# Exploring a nanobody's interface with a bacterial disulfide isomerase

A tryptophan flanked by a closely spaced pair of cysteines is the landmark of this site on a protein-disulfide isomerase from Gammaproteobacteria. A series of nanobody mutants was ranked against that target, each built on the best design so far, called the template. All structures and binding changes came from computational predictions, and none was measured.

Target sequence: MVKVHYFFDPMCGWCYGATYLLAAIAANTEIMLTLHPGGMIDNKAIEPNFRSHILANDERIAKMTGAQFGEKYIQRVKGNDEMILDSFITARAILTAKQLGIAPLDMLKAIQQAHYVDGKQVNHPEVLEELSAKLGLEGAQWHKAMNANLGIEQEEIQKSQLLMQKLQVHGYPTLILEVNNKFIVLPHTELYGKPDEWRKLVDSYIRSDSSTSQTNM

Starting nanobody: QVQLVESGGGMVQPGGSLRLSCAASGFSLSSYMMSWVRRAPGKGPEWVSTINPRSGIASYADSVKGRFTISRDNAKNTLYLQMNSLKPEDTALYYCARGFLGFDLDSFDHWGQGTQVTVSS

The predicted pose of the binder on its target:
Amino acid sequence: MVKVHYFFDPMCGWCYGATYLLAAIAANTEIMLTLHPGGMIDNKAIEPNFRSHILANDERIAKMTGAQFGEKYIQRVKGNDEMILDSFITARAILTAKQLGIAPLDMLKAIQQAHYVDGKQVNHPEVLEELSAKLGLEGAQWHKAMNANLGIEQEEIQKSQLLMQKLQVHGYPTLILEVNNKFIVLPHTELYGKPDEWRKLVDSYIRSDSSTSQTNM
Amino acid sequence: QVQLVESGGGMVQPGGSLRLSCAASGFSLSSYMMSWVRRAPGKGPEWVSTINPRSGIASYADSVKGRFTISRDNAKNTLYLQMNSLKPEDTALYYCARGFLGFDLDSFDHWGQGTQVTVSS
């Protein structure tokens, strides 16, 4: 069995840039994809000089990955309105969507689209409810599940941080392939903008683990 | 506005100890991932340690694991690096930074000026 561990943070711009690489992994039925949320920032309004840092990094991300940063988002970052980053409530939304039968990657993509393209305040519960509705969830059930899940994000983020420590991972995004109890850091940054080469690299690890091999243990 | 000021560096003999401090102003340390990064002469930055918001779970580079301890005092808004069993290869300029230095990501948005640690006999 081939597993891929994706260590990410919902508020990480490089994670947004890397998201298209996850599509190839998620589409491969021979791979078990597990998302491990991070806790980079705890519900804080950003400072003016951090806005400048964000804009500079977004240009780099766009150039390297082809990711789109929407005009509404860019104007929000350039503006003076309060902009809060919250890795924890967004992780809870991803975990809650999973409990309700929505792939975690689909909720992550919805949050990233809302934040990086549409300029929406994804720390607001009503925005997260709108996203859940677009994914086919009923609003009352979503609201109830989000409230019942208070604290689950802290537990899952702690598990992710302990696993990162064990695996010597210390950055986002990180993709680790697990096969036969061995862990391999995938060189995803070398393959930004090269989706066919990325797919071939991932497939090569699957072929080496094929059940038709005499060494398949 | 946002400012990080490192202190506590100096010259020590191999096997010695130092405690580095990083005083933060303009933001709350406890709400961000905070890291120690070092730069040895003629080399690029090397990640040393990170402490996570809320949990306080810490991680360390293999080269310092078991010898260094990152911690924070939220009341003083200060980050610490306790360095024990120092070796000559620990000689470097040590920075505290908001964020972390990953394999292929640089998420740091603020750095201090650094404090020098020199380990020599």

Residues are numbered sequentially along each chain, without an antibody numbering scheme. In the starting model, the nanobody's CDR1 loop formed backbone hydrogen bonds with target Met40 and Asp42. CDR2 lay against target Phe88 and several glutamines, while CDR3 reached target Phe50, His53 and His170.

## Mutant 1: S31W

The S31W variant was predicted to bind far less tightly than the template. In CDR1, Ser31 had shared a backbone hydrogen bond with target Asp42 and rested against Lys44. With tryptophan there, the nanobody could not be placed reliably. The large ring may not have fitted where the two backbones met, and serine stayed.

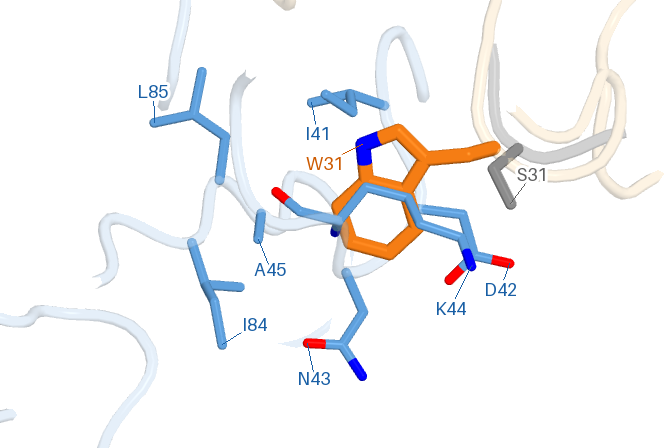
S31W laid onto the earlier design's pose, with the old side chain in gray, the new one in orange and target residues, including Asp42 and Lys44, in blue. Here and below, any dashes link polar atoms that lie close in one sampled model; the text goes by what most predictions agree on, which may be fewer bonds.

## Mutant 2: R54W

Predicted binding by the R54W variant trailed that of the template by a wide margin. Arg54 in CDR2 had formed a salt bridge with target Asp42 and touched Phe88 and Gln154. The mutant gave no dependable complex, plausibly because a rigid, neutral ring could replace neither arginine's charge nor its flexible reach. The edit was dropped.

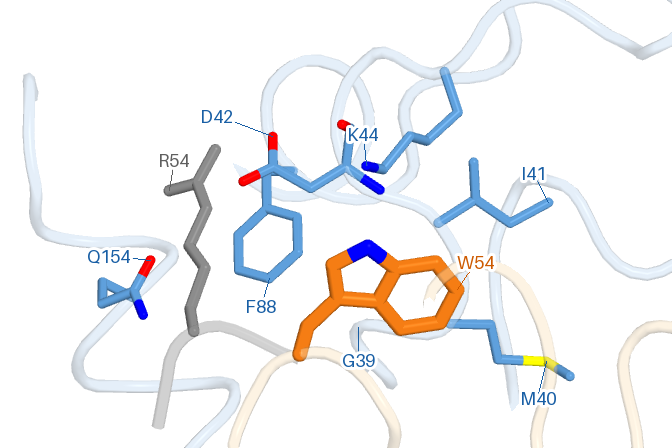
R54W beside target Asp42, Phe88 and Gln154.

## Mutant 3: D109Y

When D109Y was assessed, the binder outperformed the template in the predictions. Asp109 in CDR3 had contacted target Phe50 and His53. Tyrosine kept both, extended to target Glu47 and Asn49, and hydrogen-bonded to Glu47 and the backbone of Phe50. Binder Ser107 also gained a hydrogen bond to target Trp14.

A ring tipped with a hydroxyl probably suited this partly aromatic, partly acidic patch better than a short, negative side chain. This mutant became the template.

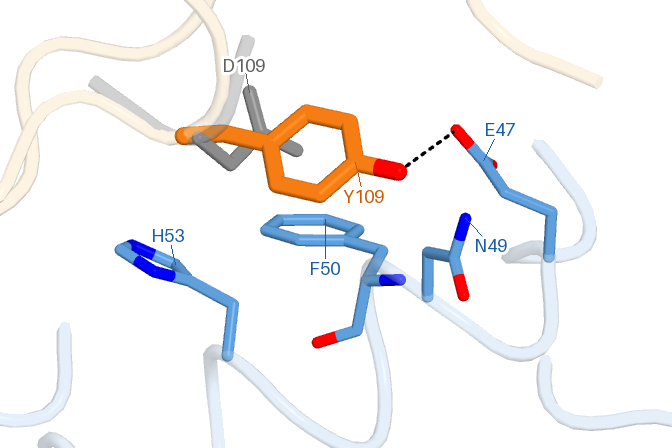
D109Y with target Glu47, Asn49, Phe50 and His53.

## Mutant 4: S31L

With S31L in place, the modelled binder appeared to underperform the template. Leucine preserved the backbone hydrogen bond to target Asp42 and the contact with Lys44, and it added packing against Asp42. Those contacts did not explain the decline, although this result and S31W together suggested a preference for a small or polar residue. Ser31 was retained.

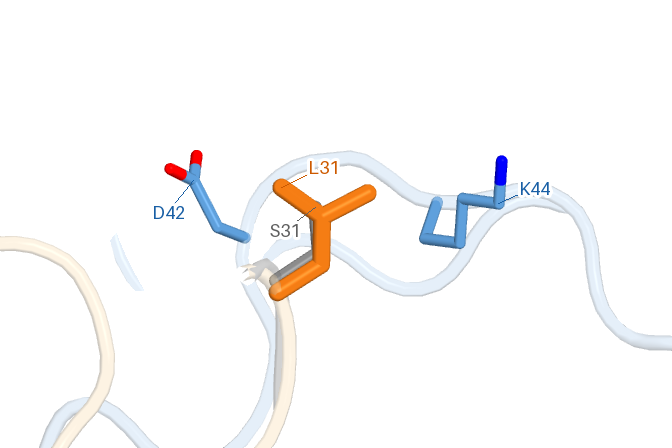
S31L next to target Asp42 and Lys44.

## Mutant 5: S55K

The next edit evaluated was S55K, which helped predicted binding. Ser55 in CDR2 had touched target Gln158 and hydrogen-bonded to Gln161, whereas lysine lay against Gln154. Binder Arg54 gained a salt bridge with target Glu153, and a backbone hydrogen bond to target Gln165 passed from binder Ala58 to Tyr60.

The benefit may have come from the loop settling differently along this helix, since the lysine made no salt bridge itself. S55K joined D109Y in the template.

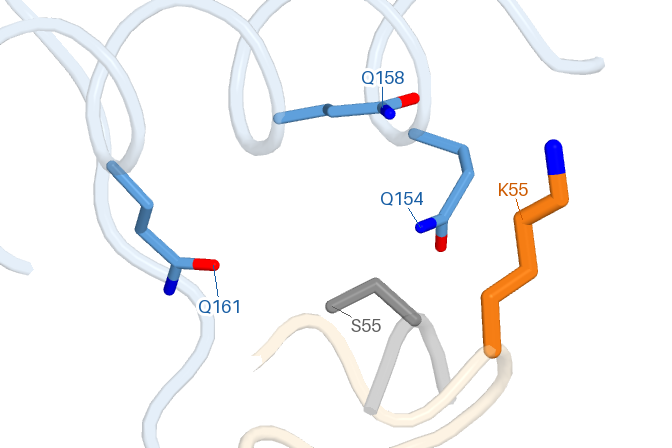
S55K alongside target Gln154, Gln158 and Gln161.

## Mutant 6: F100W

The F100W variant was predicted to bind about as well as the template. Phe100 in CDR3 had sat against target Gly171 and Tyr172. Tryptophan contacted target Cys12, Met40 and Tyr172 and hydrogen-bonded to the Tyr172 backbone, but binder Ser107 lost its backbone hydrogen bond to target His53. The gains and losses may have cancelled, and phenylalanine stayed.

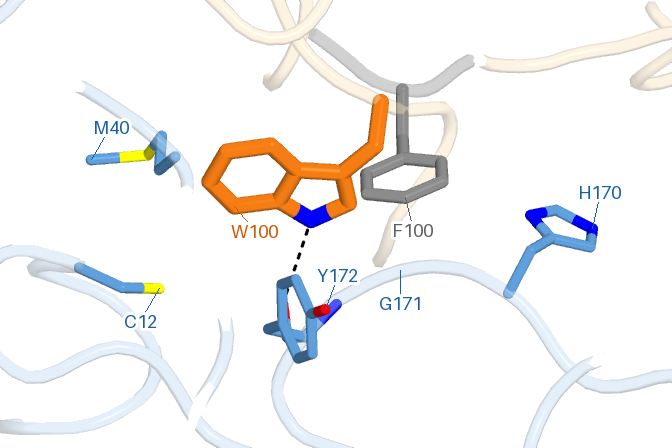
F100W among target Cys12, Met40, Gly171 and Tyr172.

## Mutant 7: P53R

Computed binding by the P53R variant fell far behind that of the template. Pro53 in CDR2 had nestled against target Gly39, Asp42 and Phe88, and no trustworthy arrangement emerged with arginine. Losing proline's compact ring probably disturbed the local fit, the loop's shape or both. The template was unchanged.

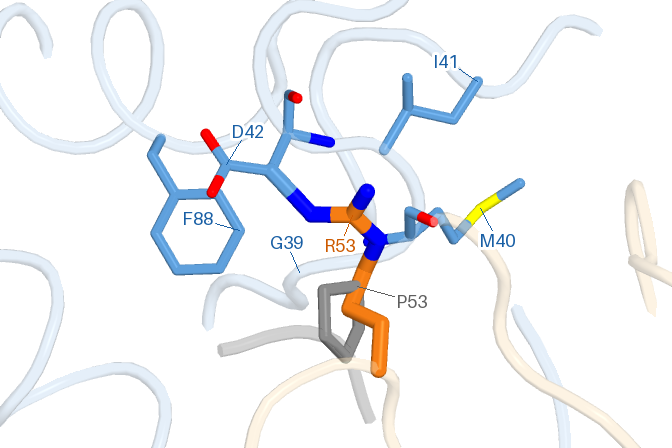
P53R near target Gly39, Asp42 and Phe88.

## Mutant 8: S107T

On assessment, the S107T binder performed like the template in the predictions. Ser107 in CDR3 had made a backbone hydrogen bond to target His53, while threonine only grazed Trp14 and His53. Binder Arg54 also lost contact with target Gln154. Neither lost interaction seemed essential, but the edit offered no advantage and was not kept.

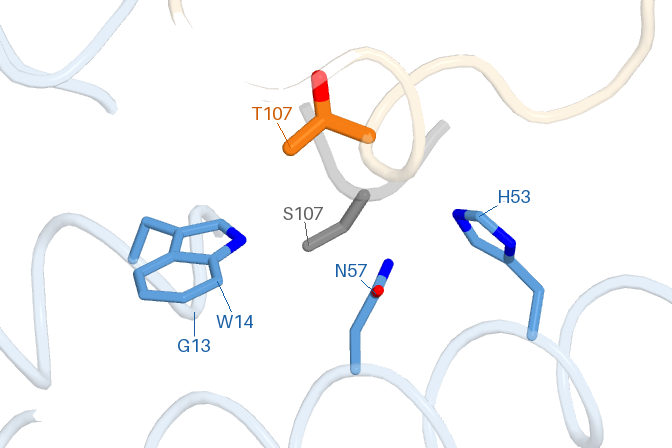
S107T with target Trp14, His53 and Asn57.

## Mutant 9: Y32R

Carrying Y32R, the nanobody appeared to bind less well than the template in the model. Tyr32 in CDR1 had leaned on target Ile41 and Lys44. Arginine kept the Ile41 contact, lost Lys44 and formed a salt bridge with target Glu47. Elsewhere, binder Phe27 met target Glu47, and binder Phe100 met target Met164.

The new interactions may not have compensated for removing an aromatic ring and putting a positive charge near target Lys44. Tyrosine remained.

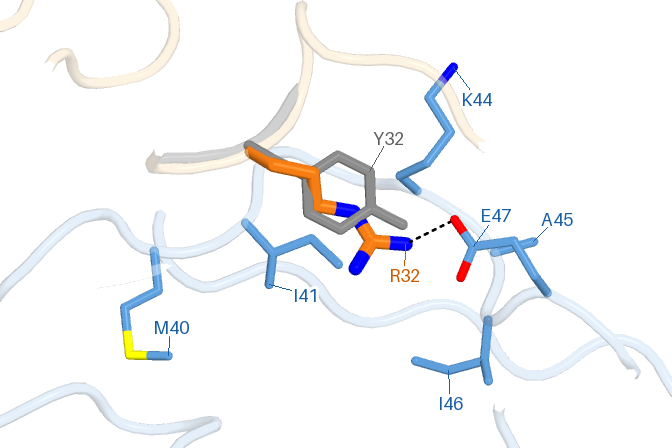
Y32R beside target Ile41, Lys44 and Glu47.

## Mutant 10: F103N

Evaluation of F103N showed that it neither helped nor hurt predicted binding. Phe103 in CDR3 had no consistent target contact in this template, and asparagine merely brushed target Pro173, His188 and Thr189. There was apparently little to lose by removing the ring at this stage. The template kept Phe103.

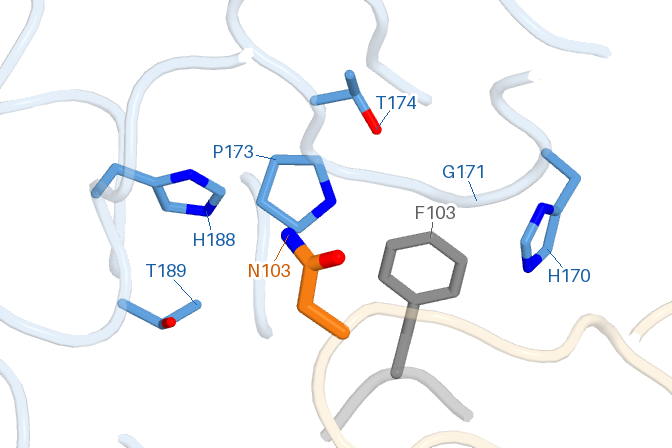
F103N near target Pro173, His188 and Thr189.

## Mutant 11: P53S

By prediction, the P53S variant bound much less tightly than the template. Serine hydrogen-bonded to the backbone of target Gly39 but gave up proline's packing against Gly39, Asp42 and Phe88. Because a small residue fared badly too, excess bulk alone could not account for this position's sensitivity. Proline's nonpolar surface or backbone restraint probably mattered, and it stayed.

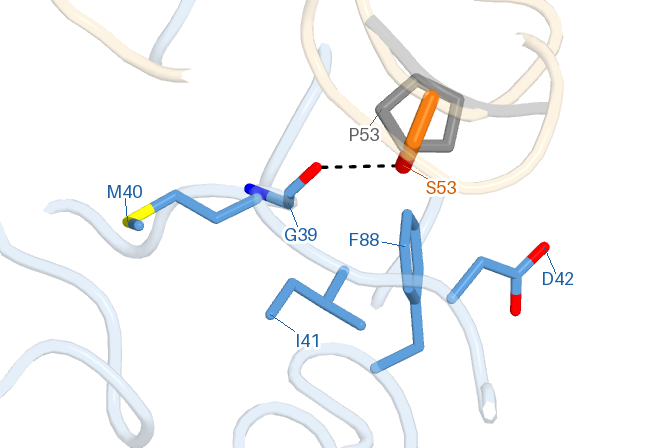
P53S with target Gly39, Asp42 and Phe88.

## Mutant 12: P53F

Modelled binding by the P53F variant lagged far behind that of the template. Where proline had fitted against target Gly39, Asp42 and Phe88, phenylalanine yielded no reliable complex to inspect. Hydrophobicity alone seemed insufficient, which again pointed to proline's particular shape. The edit was discarded.

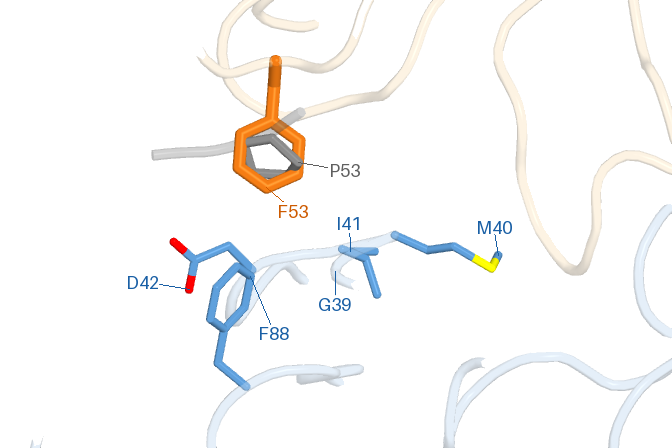
P53F beside target Gly39, Asp42 and Phe88.

## Mutant 13: L105M

L105M was assessed, and the binder's predicted performance matched the template's. Neither leucine nor methionine made persistent contact with the target from this CDR3 position. Exchanging one flexible, nonpolar side chain for another presumably changed little, and the template stood.

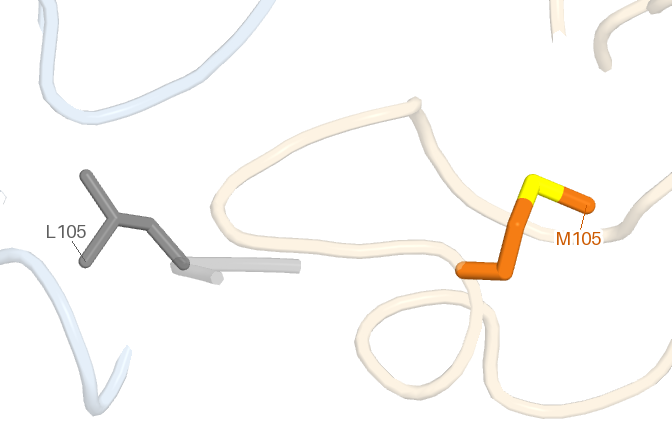
L105M with the old binder laid onto the new pose and no target residue close enough to draw.

## Mutant 14: L105P

With L105P in place, the binder was predicted to outbind the template. Proline, like leucine before it, had no steady partner on the target, so direct contacts did not explain the gain. Its ring restricts the backbone in a way that leucine and methionine cannot, which may have favored a useful CDR3 shape. L105P was carried forward with D109Y and S55K.

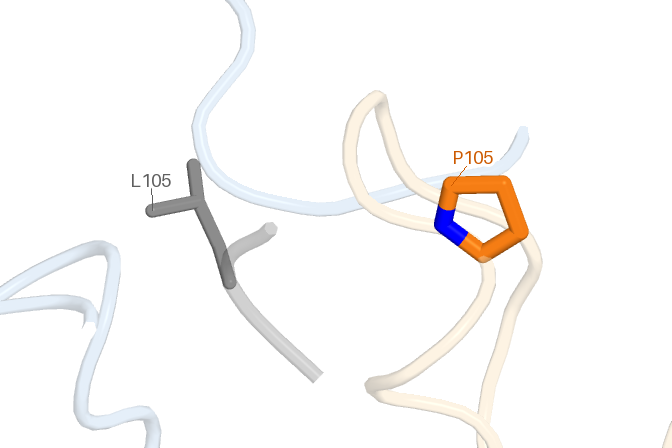
L105P with the old binder laid onto the new pose and no target residue near enough to be shown.

## Mutant 15: Y109D

Binding was computed for Y109D, which hurt it severely. Restoring aspartate preserved contact with target Phe50 and His53, but removed the Asn49 contact and the hydrogen bonds to Glu47 and the Phe50 backbone. Binder Tyr32 gained a hydrogen bond to target Glu47, while binder Leu101 lost a backbone hydrogen bond to target His170. The reversal supported tyrosine's value in this later template too, and Tyr109 stayed.

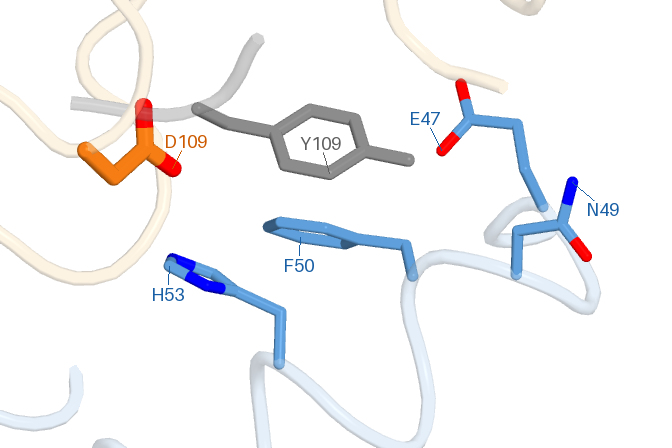
Y109D with target Glu47, Asn49, Phe50 and His53.

## The best design

The top-ranked nanobody carried S55K/L105P/D109Y. Its interface was modelled with confidence, and its predicted binding was far better than that of the starting design.

Final sequence: QVQLVESGGGMVQPGGSLRLSCAASGFSLSSYMMSWVRRAPGKGPEWVSTINPRKGIASYADSVKGRFTISRDNAKNTLYLQMNSLKPEDTALYYCARGFLGFDPDSFYHWGQGTQVTVSS

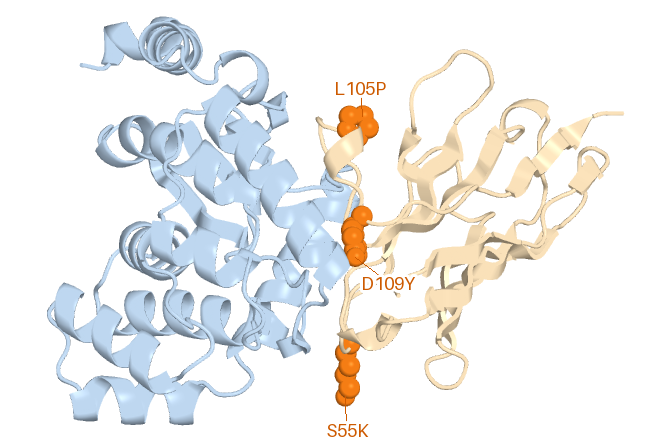
The whole final complex, with the target in pale blue, the binder in pale orange and the S55K/L105P/D109Y side chains as orange spheres.

## What this target wants from a binder

In CDR1, the predictions favored a small serine at position 31 and an aromatic tyrosine at 32, with binder Ser31 and Met33 pairing backbone to backbone with target Asp42 and Met40. In CDR2, they favored proline at 53 against target Gly39 and Phe88, arginine at 54 to meet target Asp42 and Glu153, and lysine over serine at 55.

In CDR3, the clearest preference was tyrosine at 109, which offered both packing and hydrogen bonds around target Glu47 and Phe50. Proline at 105 helped, possibly through loop shape. Binder positions 100, 103 and 107 each tolerated the one substitution tried, although Phe103 lay against target Trp14, Met64, Thr189 and Tyr192 in the final model and might be less forgiving there.

The predictions argued against bulk at binder position 31, arginine at 32, tryptophan at 54, aspartate at 109 and every tested replacement of Pro53. A new hydrogen bond or salt bridge was no guarantee of better predicted binding, especially when it came at the cost of existing packing.